An arginine on a helix of the target, a bacterial BolA family transcriptional regulator, stood out at this site: in the starting model it hydrogen-bonded to the backbone of both CDR1 and CDR2 of a nanobody binder.

Target sequence: MELRERIENRLRDKLAAERVEIVDESHLHVGHEGARGGGGHLRAVIVSDRFAGQSAVERQRMVYGVLADEMKAEIHALSMQTLTPDEWNQQD

Starting nanobody: EVQLVESGGGVVQPGGSLRLSCVASRITVSESIMAWYRQTPGNQRDWLATIVTDTQLIYADSVKGRFTVSRDNAKNTVYLQMNSLRPEDTALYYCRDMVNEYWGQGTLVTVSS

Numbering runs sequentially along each chain, not by an antibody scheme. That arginine, Arg61, shared a helical face with Val57, Gln60 and Tyr64, while a target strand presented Arg43. All structures and binding effects here were computed, and none was measured.

## Mutant 1: Met98→Glu

In our computational screen, Met98→Glu was predicted to strengthen binding, and it became the running best. This CDR3 methionine had only grazed target Gln60 and Leu78, and glutamate added just a light touch on Tyr64. Elsewhere, binder Gln44 and Asp46 gained hydrogen bonds to the target's Glu25 backbone and His76, respectively, while binder Gln56 lost its bond to the Tyr64 backbone. The benefit may therefore have been indirect.

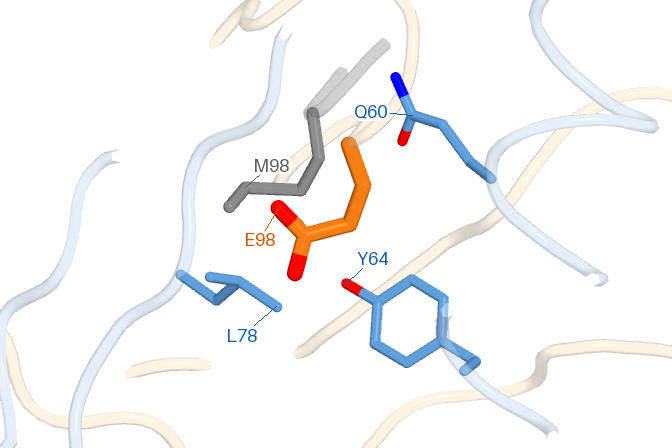
Met98→Glu beside Gln60, Tyr64 and Leu78, with the old side chain gray, the new one orange and target residues blue. The close-ups each come from a single predicted structure, whose polar contacts are dashed; the discussion ignores those that don't recur across predictions.

## Mutant 2: Tyr59→Phe

The computed verdict on Tyr59→Phe was essentially unchanged binding, so tyrosine stayed. Either ring at this CDR2 position merely brushed target Lys72, suggesting that the hydroxyl contributed little.

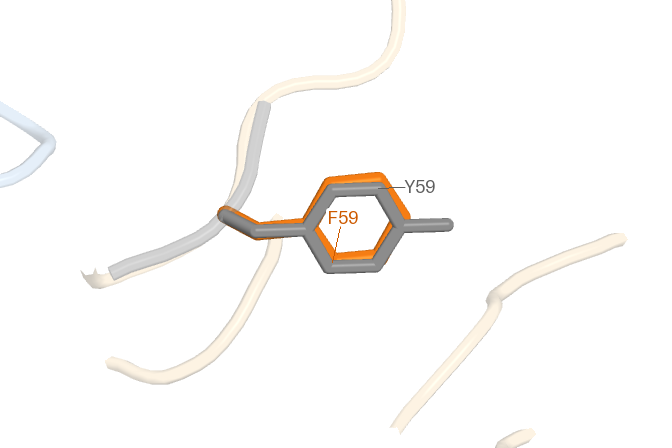
Tyr59→Phe, with no target residue near enough to draw.

## Mutant 3: Ile33→Lys

With Ile33→Lys, the nanobody was predicted to bind far more weakly than the running best. The CDR1 isoleucine had rested against target Gln60, Arg61 and Tyr64, whereas the mutant could not be placed reliably. A positive charge probably suited neither this packed spot nor the neighboring arginine.

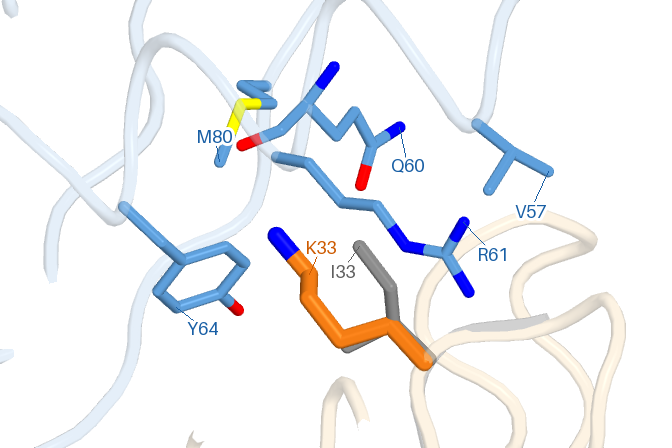
Ile33→Lys overlaid on the earlier pose, near target Val57, Gln60, Arg61 and Tyr64.

## Mutant 4: Ile58→Val

The Ile58→Val mutation was computed to be detrimental and was dropped. In CDR2, isoleucine had reached both Tyr64 and Met71 of the target, but valine kept only Met71. The shorter side chain apparently covered too little of this hydrophobic patch.

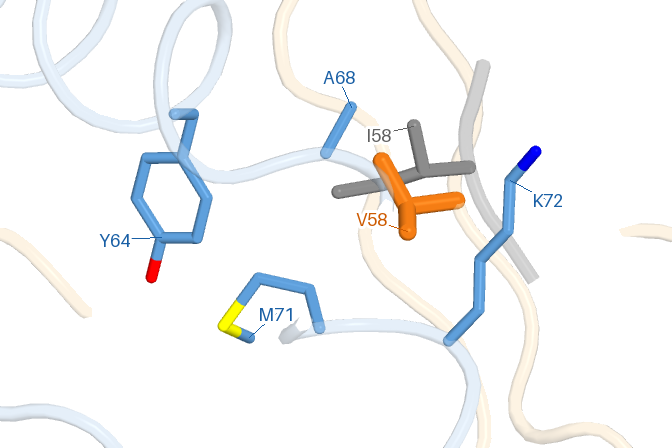
Ile58→Val near target Tyr64, Ala68, Met71 and Lys72.

## Mutant 5: Glu31→Trp

Once Glu31→Trp was in the sequence, predicted affinity was far lower. The CDR1 glutamate had only skimmed target Val57 and Arg61, yet tryptophan left no dependable binding pose. Those light contacts did not explain the loss, though added bulk or a missing negative charge near Arg61 might.

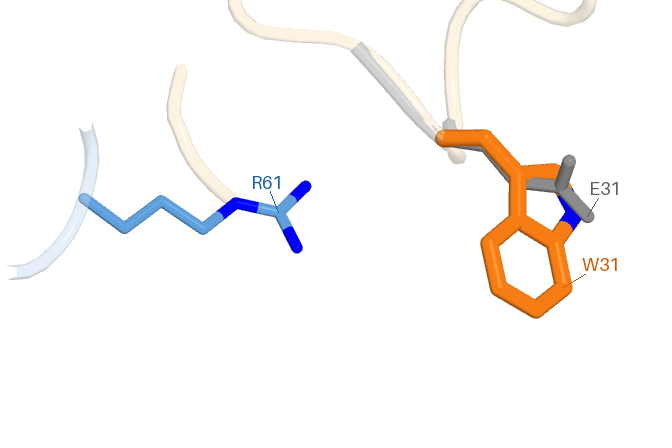
Glu31→Trp overlaid on the earlier pose, beside target Arg61.

## Mutant 6: Gln56→Phe

The screen predicted that Gln56→Phe would strengthen binding, and it was carried forward. Glutamine in CDR2 had made only marginal contact with target Tyr64, Gly65 and Ala68, whereas phenylalanine lay against them all. The small glycine and alanine likely left room for a flat ring on the helix. Nearby, binder Ile58 traded target Met71 for Ala68 and Lys72.

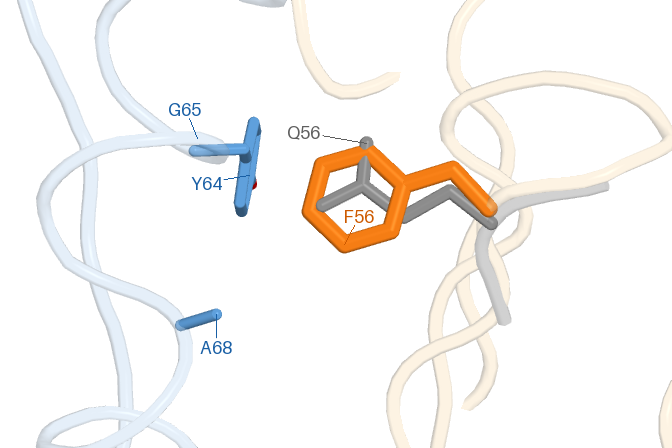
Gln56→Phe beside target Tyr64, Gly65 and Ala68.

## Mutant 7: Ile58→Leu/Val99→Ala

The modeled verdict on Ile58→Leu/Val99→Ala was reduced binding, and the pair was dropped. Leucine kept target Tyr64 and Ala68 and exchanged Lys72 for Met71. In CDR3, valine had covered target Ala56, Val57 and Gln60, but alanine reached only Val57. That lost packing was a plausible cause, although this mutant did not separate the two mutations.

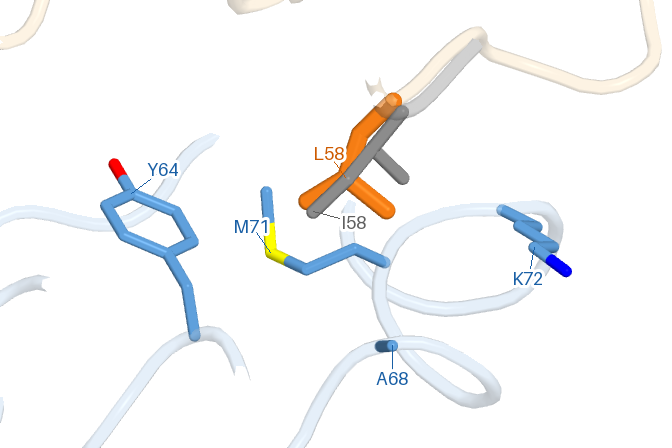
Ile58→Leu near target Tyr64, Ala68, Met71 and Lys72.

## Mutant 8: Phe56→Ile/Arg96→Ser

The Phe56→Ile/Arg96→Ser mutant was expected to bind far more weakly than the running best. It gave no trustworthy complex, having lost both the ring against target Tyr64, Gly65 and Ala68 and the CDR3 arginine that hydrogen-bonded to target Ser79. Either loss, or both, could have been responsible.

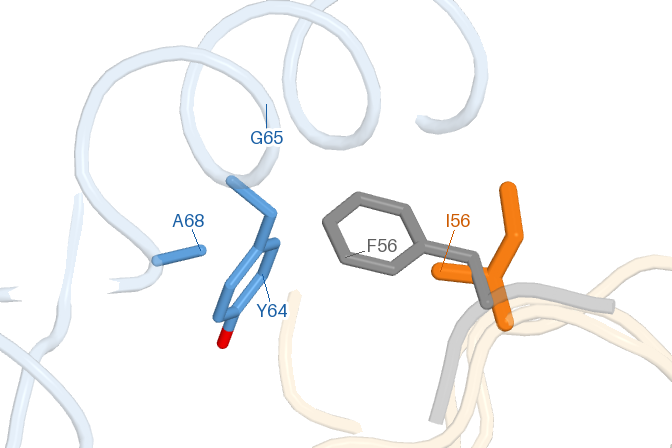
Phe56→Ile overlaid on the earlier pose, beside target Tyr64, Gly65 and Ala68.

## Mutant 9: Val52→Trp

Modeling rated Val52→Trp strongly detrimental. The CDR2 valine had nestled against target Arg61 and Tyr64, with its backbone hydrogen-bonded to Arg61. The mutant found no convincing pose, probably because an indole was too large for that space.

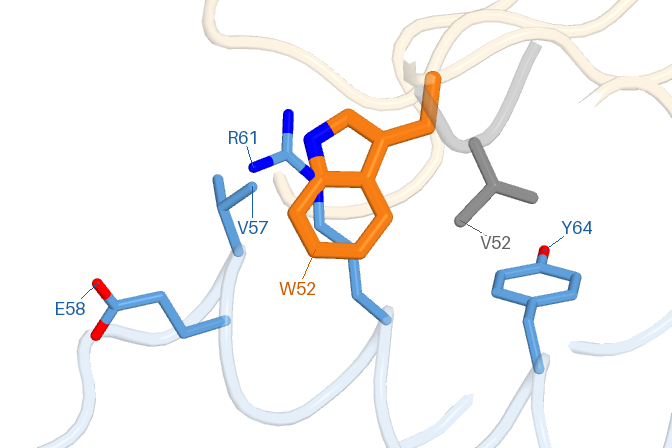
Val52→Trp overlaid on the earlier pose, near target Val57, Glu58, Arg61 and Tyr64.

## Mutant 10: Tyr59→Leu

With Tyr59→Leu in place, predicted affinity was higher, and the mutation joined the running best. Leucine, like tyrosine, scarcely met target Lys72, but binder Trp47 now leaned on Lys72 and binder Thr50 on target Tyr64. Since phenylalanine had made little difference, removing the aromatic ring may have let these residues settle closer.

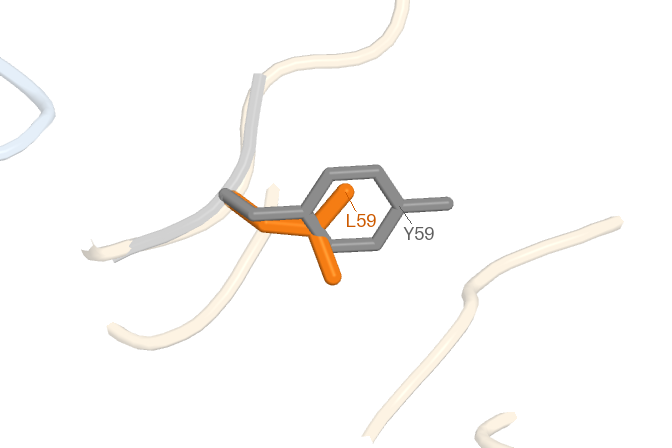
Tyr59→Leu, with no target residue within drawing range.

## Mutant 11: Glu101→Asn

In the screen, Glu101→Asn was predicted to weaken binding greatly. The CDR3 glutamate had formed a salt bridge with target Arg43. Shorter and neutral, asparagine could not supply that charge pairing, which probably explained why no reliable complex emerged.

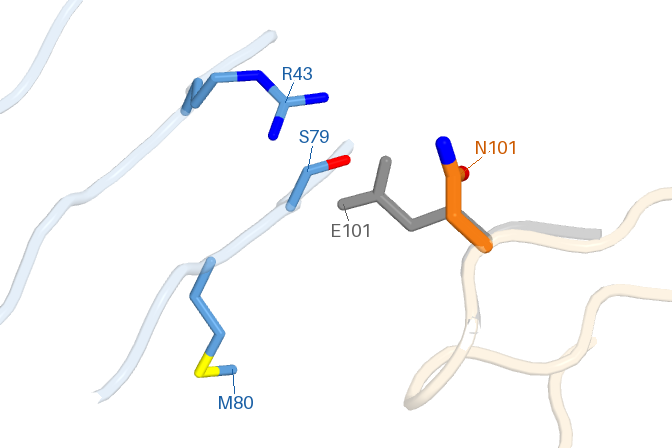
Glu101→Asn overlaid on the earlier pose, near target Arg43, Ser79 and Met80.

## Mutant 12: Asp54→Glu

The computed verdict on Asp54→Glu was roughly unchanged binding, and the running best stood. Neither acid at this CDR2 position held a lasting contact with the target, so the extra length presumably mattered little.

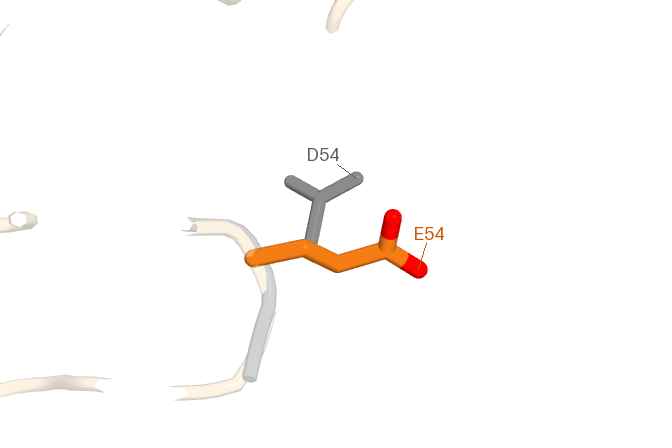
Asp54→Glu, with no target residue close enough to show.

## Mutant 13: Val99→Met

Carrying Val99→Met, the nanobody was predicted to bind more weakly than the running best. Methionine met target Ala56, Val57 and Gln60 just as valine had, so the contacts offered no explanation. A compact, less flexible side chain may simply have fitted better.

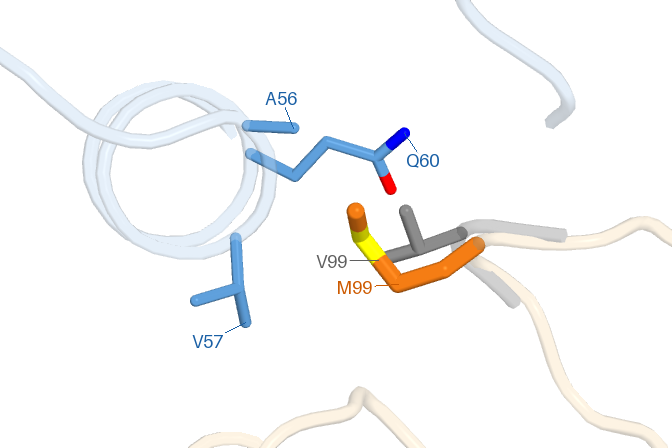
Val99→Met beside target Ala56, Val57 and Gln60.

## Mutant 14: Glu101→Arg

Glu101→Arg was computed to be highly detrimental. It replaced the salt-bridge partner of target Arg43 with a like charge, and the model no longer settled on a credible pose. Lost attraction, perhaps compounded by repulsion, was the likely cause.

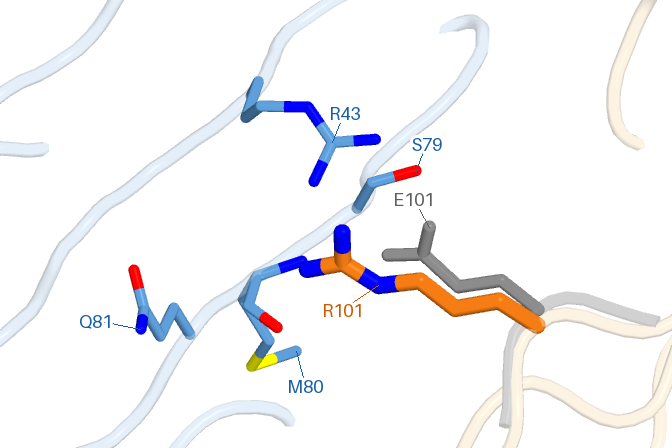
Glu101→Arg overlaid on the earlier pose, near target Arg43, Ser79, Met80 and Gln81.

## Mutant 15: Val99→Gly

Once Val99→Gly was introduced, expected affinity was far lower. Valine's packing against target Ala56, Val57 and Gln60 dwindled to a faint touch on Gln60. Having no side chain, glycine probably left this surface uncovered and may also have loosened CDR3.

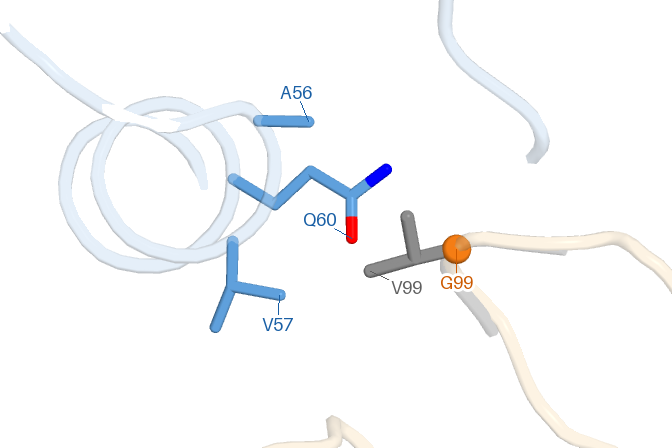
Val99→Gly beside target Ala56, Val57 and Gln60.

## Mutant 16: Asp54→Glu/Ile58→Leu

Our screen predicted that Asp54→Glu/Ile58→Leu would strengthen binding, and both mutations were kept. Binder position 54 still made no lasting contact, while Leu58 retained target Tyr64, Ala68 and Lys72 and added Met71. Because Asp54→Glu alone had been neutral on the same background, leucine's broader coverage probably supplied the gain. This also pointed to Val99→Ala as the liability in mutant 7.

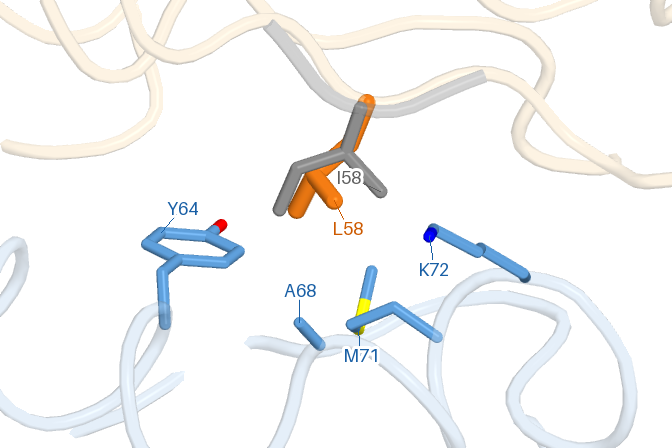
Ile58→Leu alongside target Tyr64, Ala68, Met71 and Lys72.

## Mutant 17: Val52→Ile/Glu101→Val

The modeled verdict on Val52→Ile/Glu101→Val was sharply reduced binding. Isoleucine preserved the contacts with target Arg61 and Tyr64, including the backbone hydrogen bond, whereas binder Val101 lost the salt bridge to target Arg43 and gained nothing in its place. Neither mutation was tried alone, but the other substitutions at 101 made the missing charge the likelier cause.

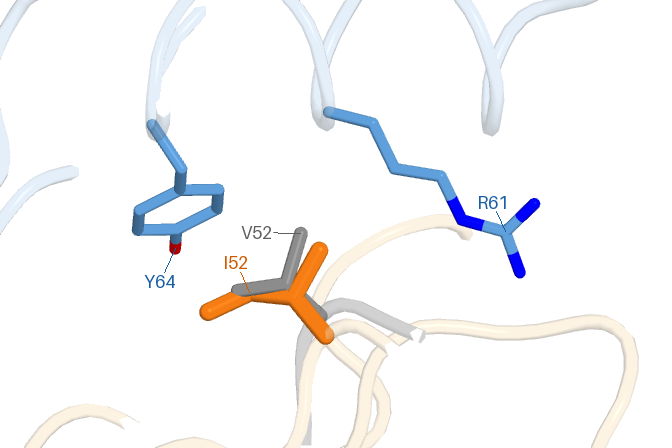
Val52→Ile beside target Arg61 and Tyr64.

## What the target wanted

Mutant 16 was the best overall, combining Asp54→Glu/Gln56→Phe/Ile58→Leu/Tyr59→Leu/Met98→Glu. It had a confidently modeled interface and was predicted to bind far better than the starting nanobody.

Final sequence: EVQLVESGGGVVQPGGSLRLSCVASRITVSESIMAWYRQTPGNQRDWLATIVTETFLLLADSVKGRFTVSRDNAKNTVYLQMNSLRPEDTALYYCRDEVNEYWGQGTLVTVSS

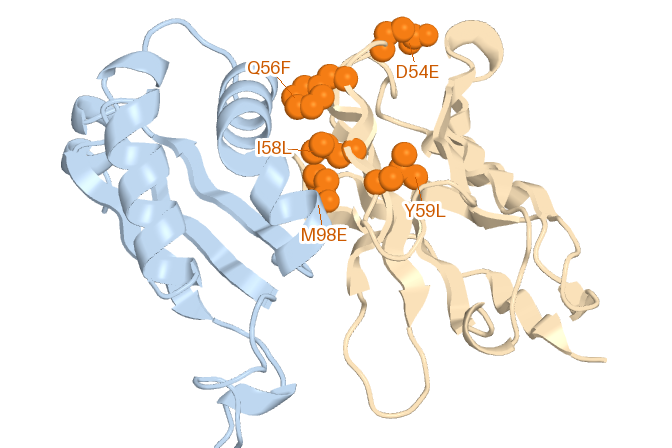
The final complex, with the target pale blue, the binder pale orange and side chains that differ from the start as orange spheres.

The predictions favored closely fitted hydrophobic side chains along the target's helical face. Binder Ile33 and a compact Val52 sat against Arg61 and Tyr64, an aromatic Phe56 lay over Gly65 and Ala68, Leu58 reached from Tyr64 to Lys72, and Val99 met Val57. Toward the target's strands, they favored an acidic binder Glu101 opposite Arg43, and the best design retained Arg96 against target Ser79. Binder Leu59 and Glu98 were also preferred, apparently for indirect reasons.

The models argued against lysine at binder position 33, tryptophan at 31 or 52, shortening 58 to valine, and glycine or methionine at 99. Every mutant that gave up the negative charge at 101 was predicted to bind far more weakly.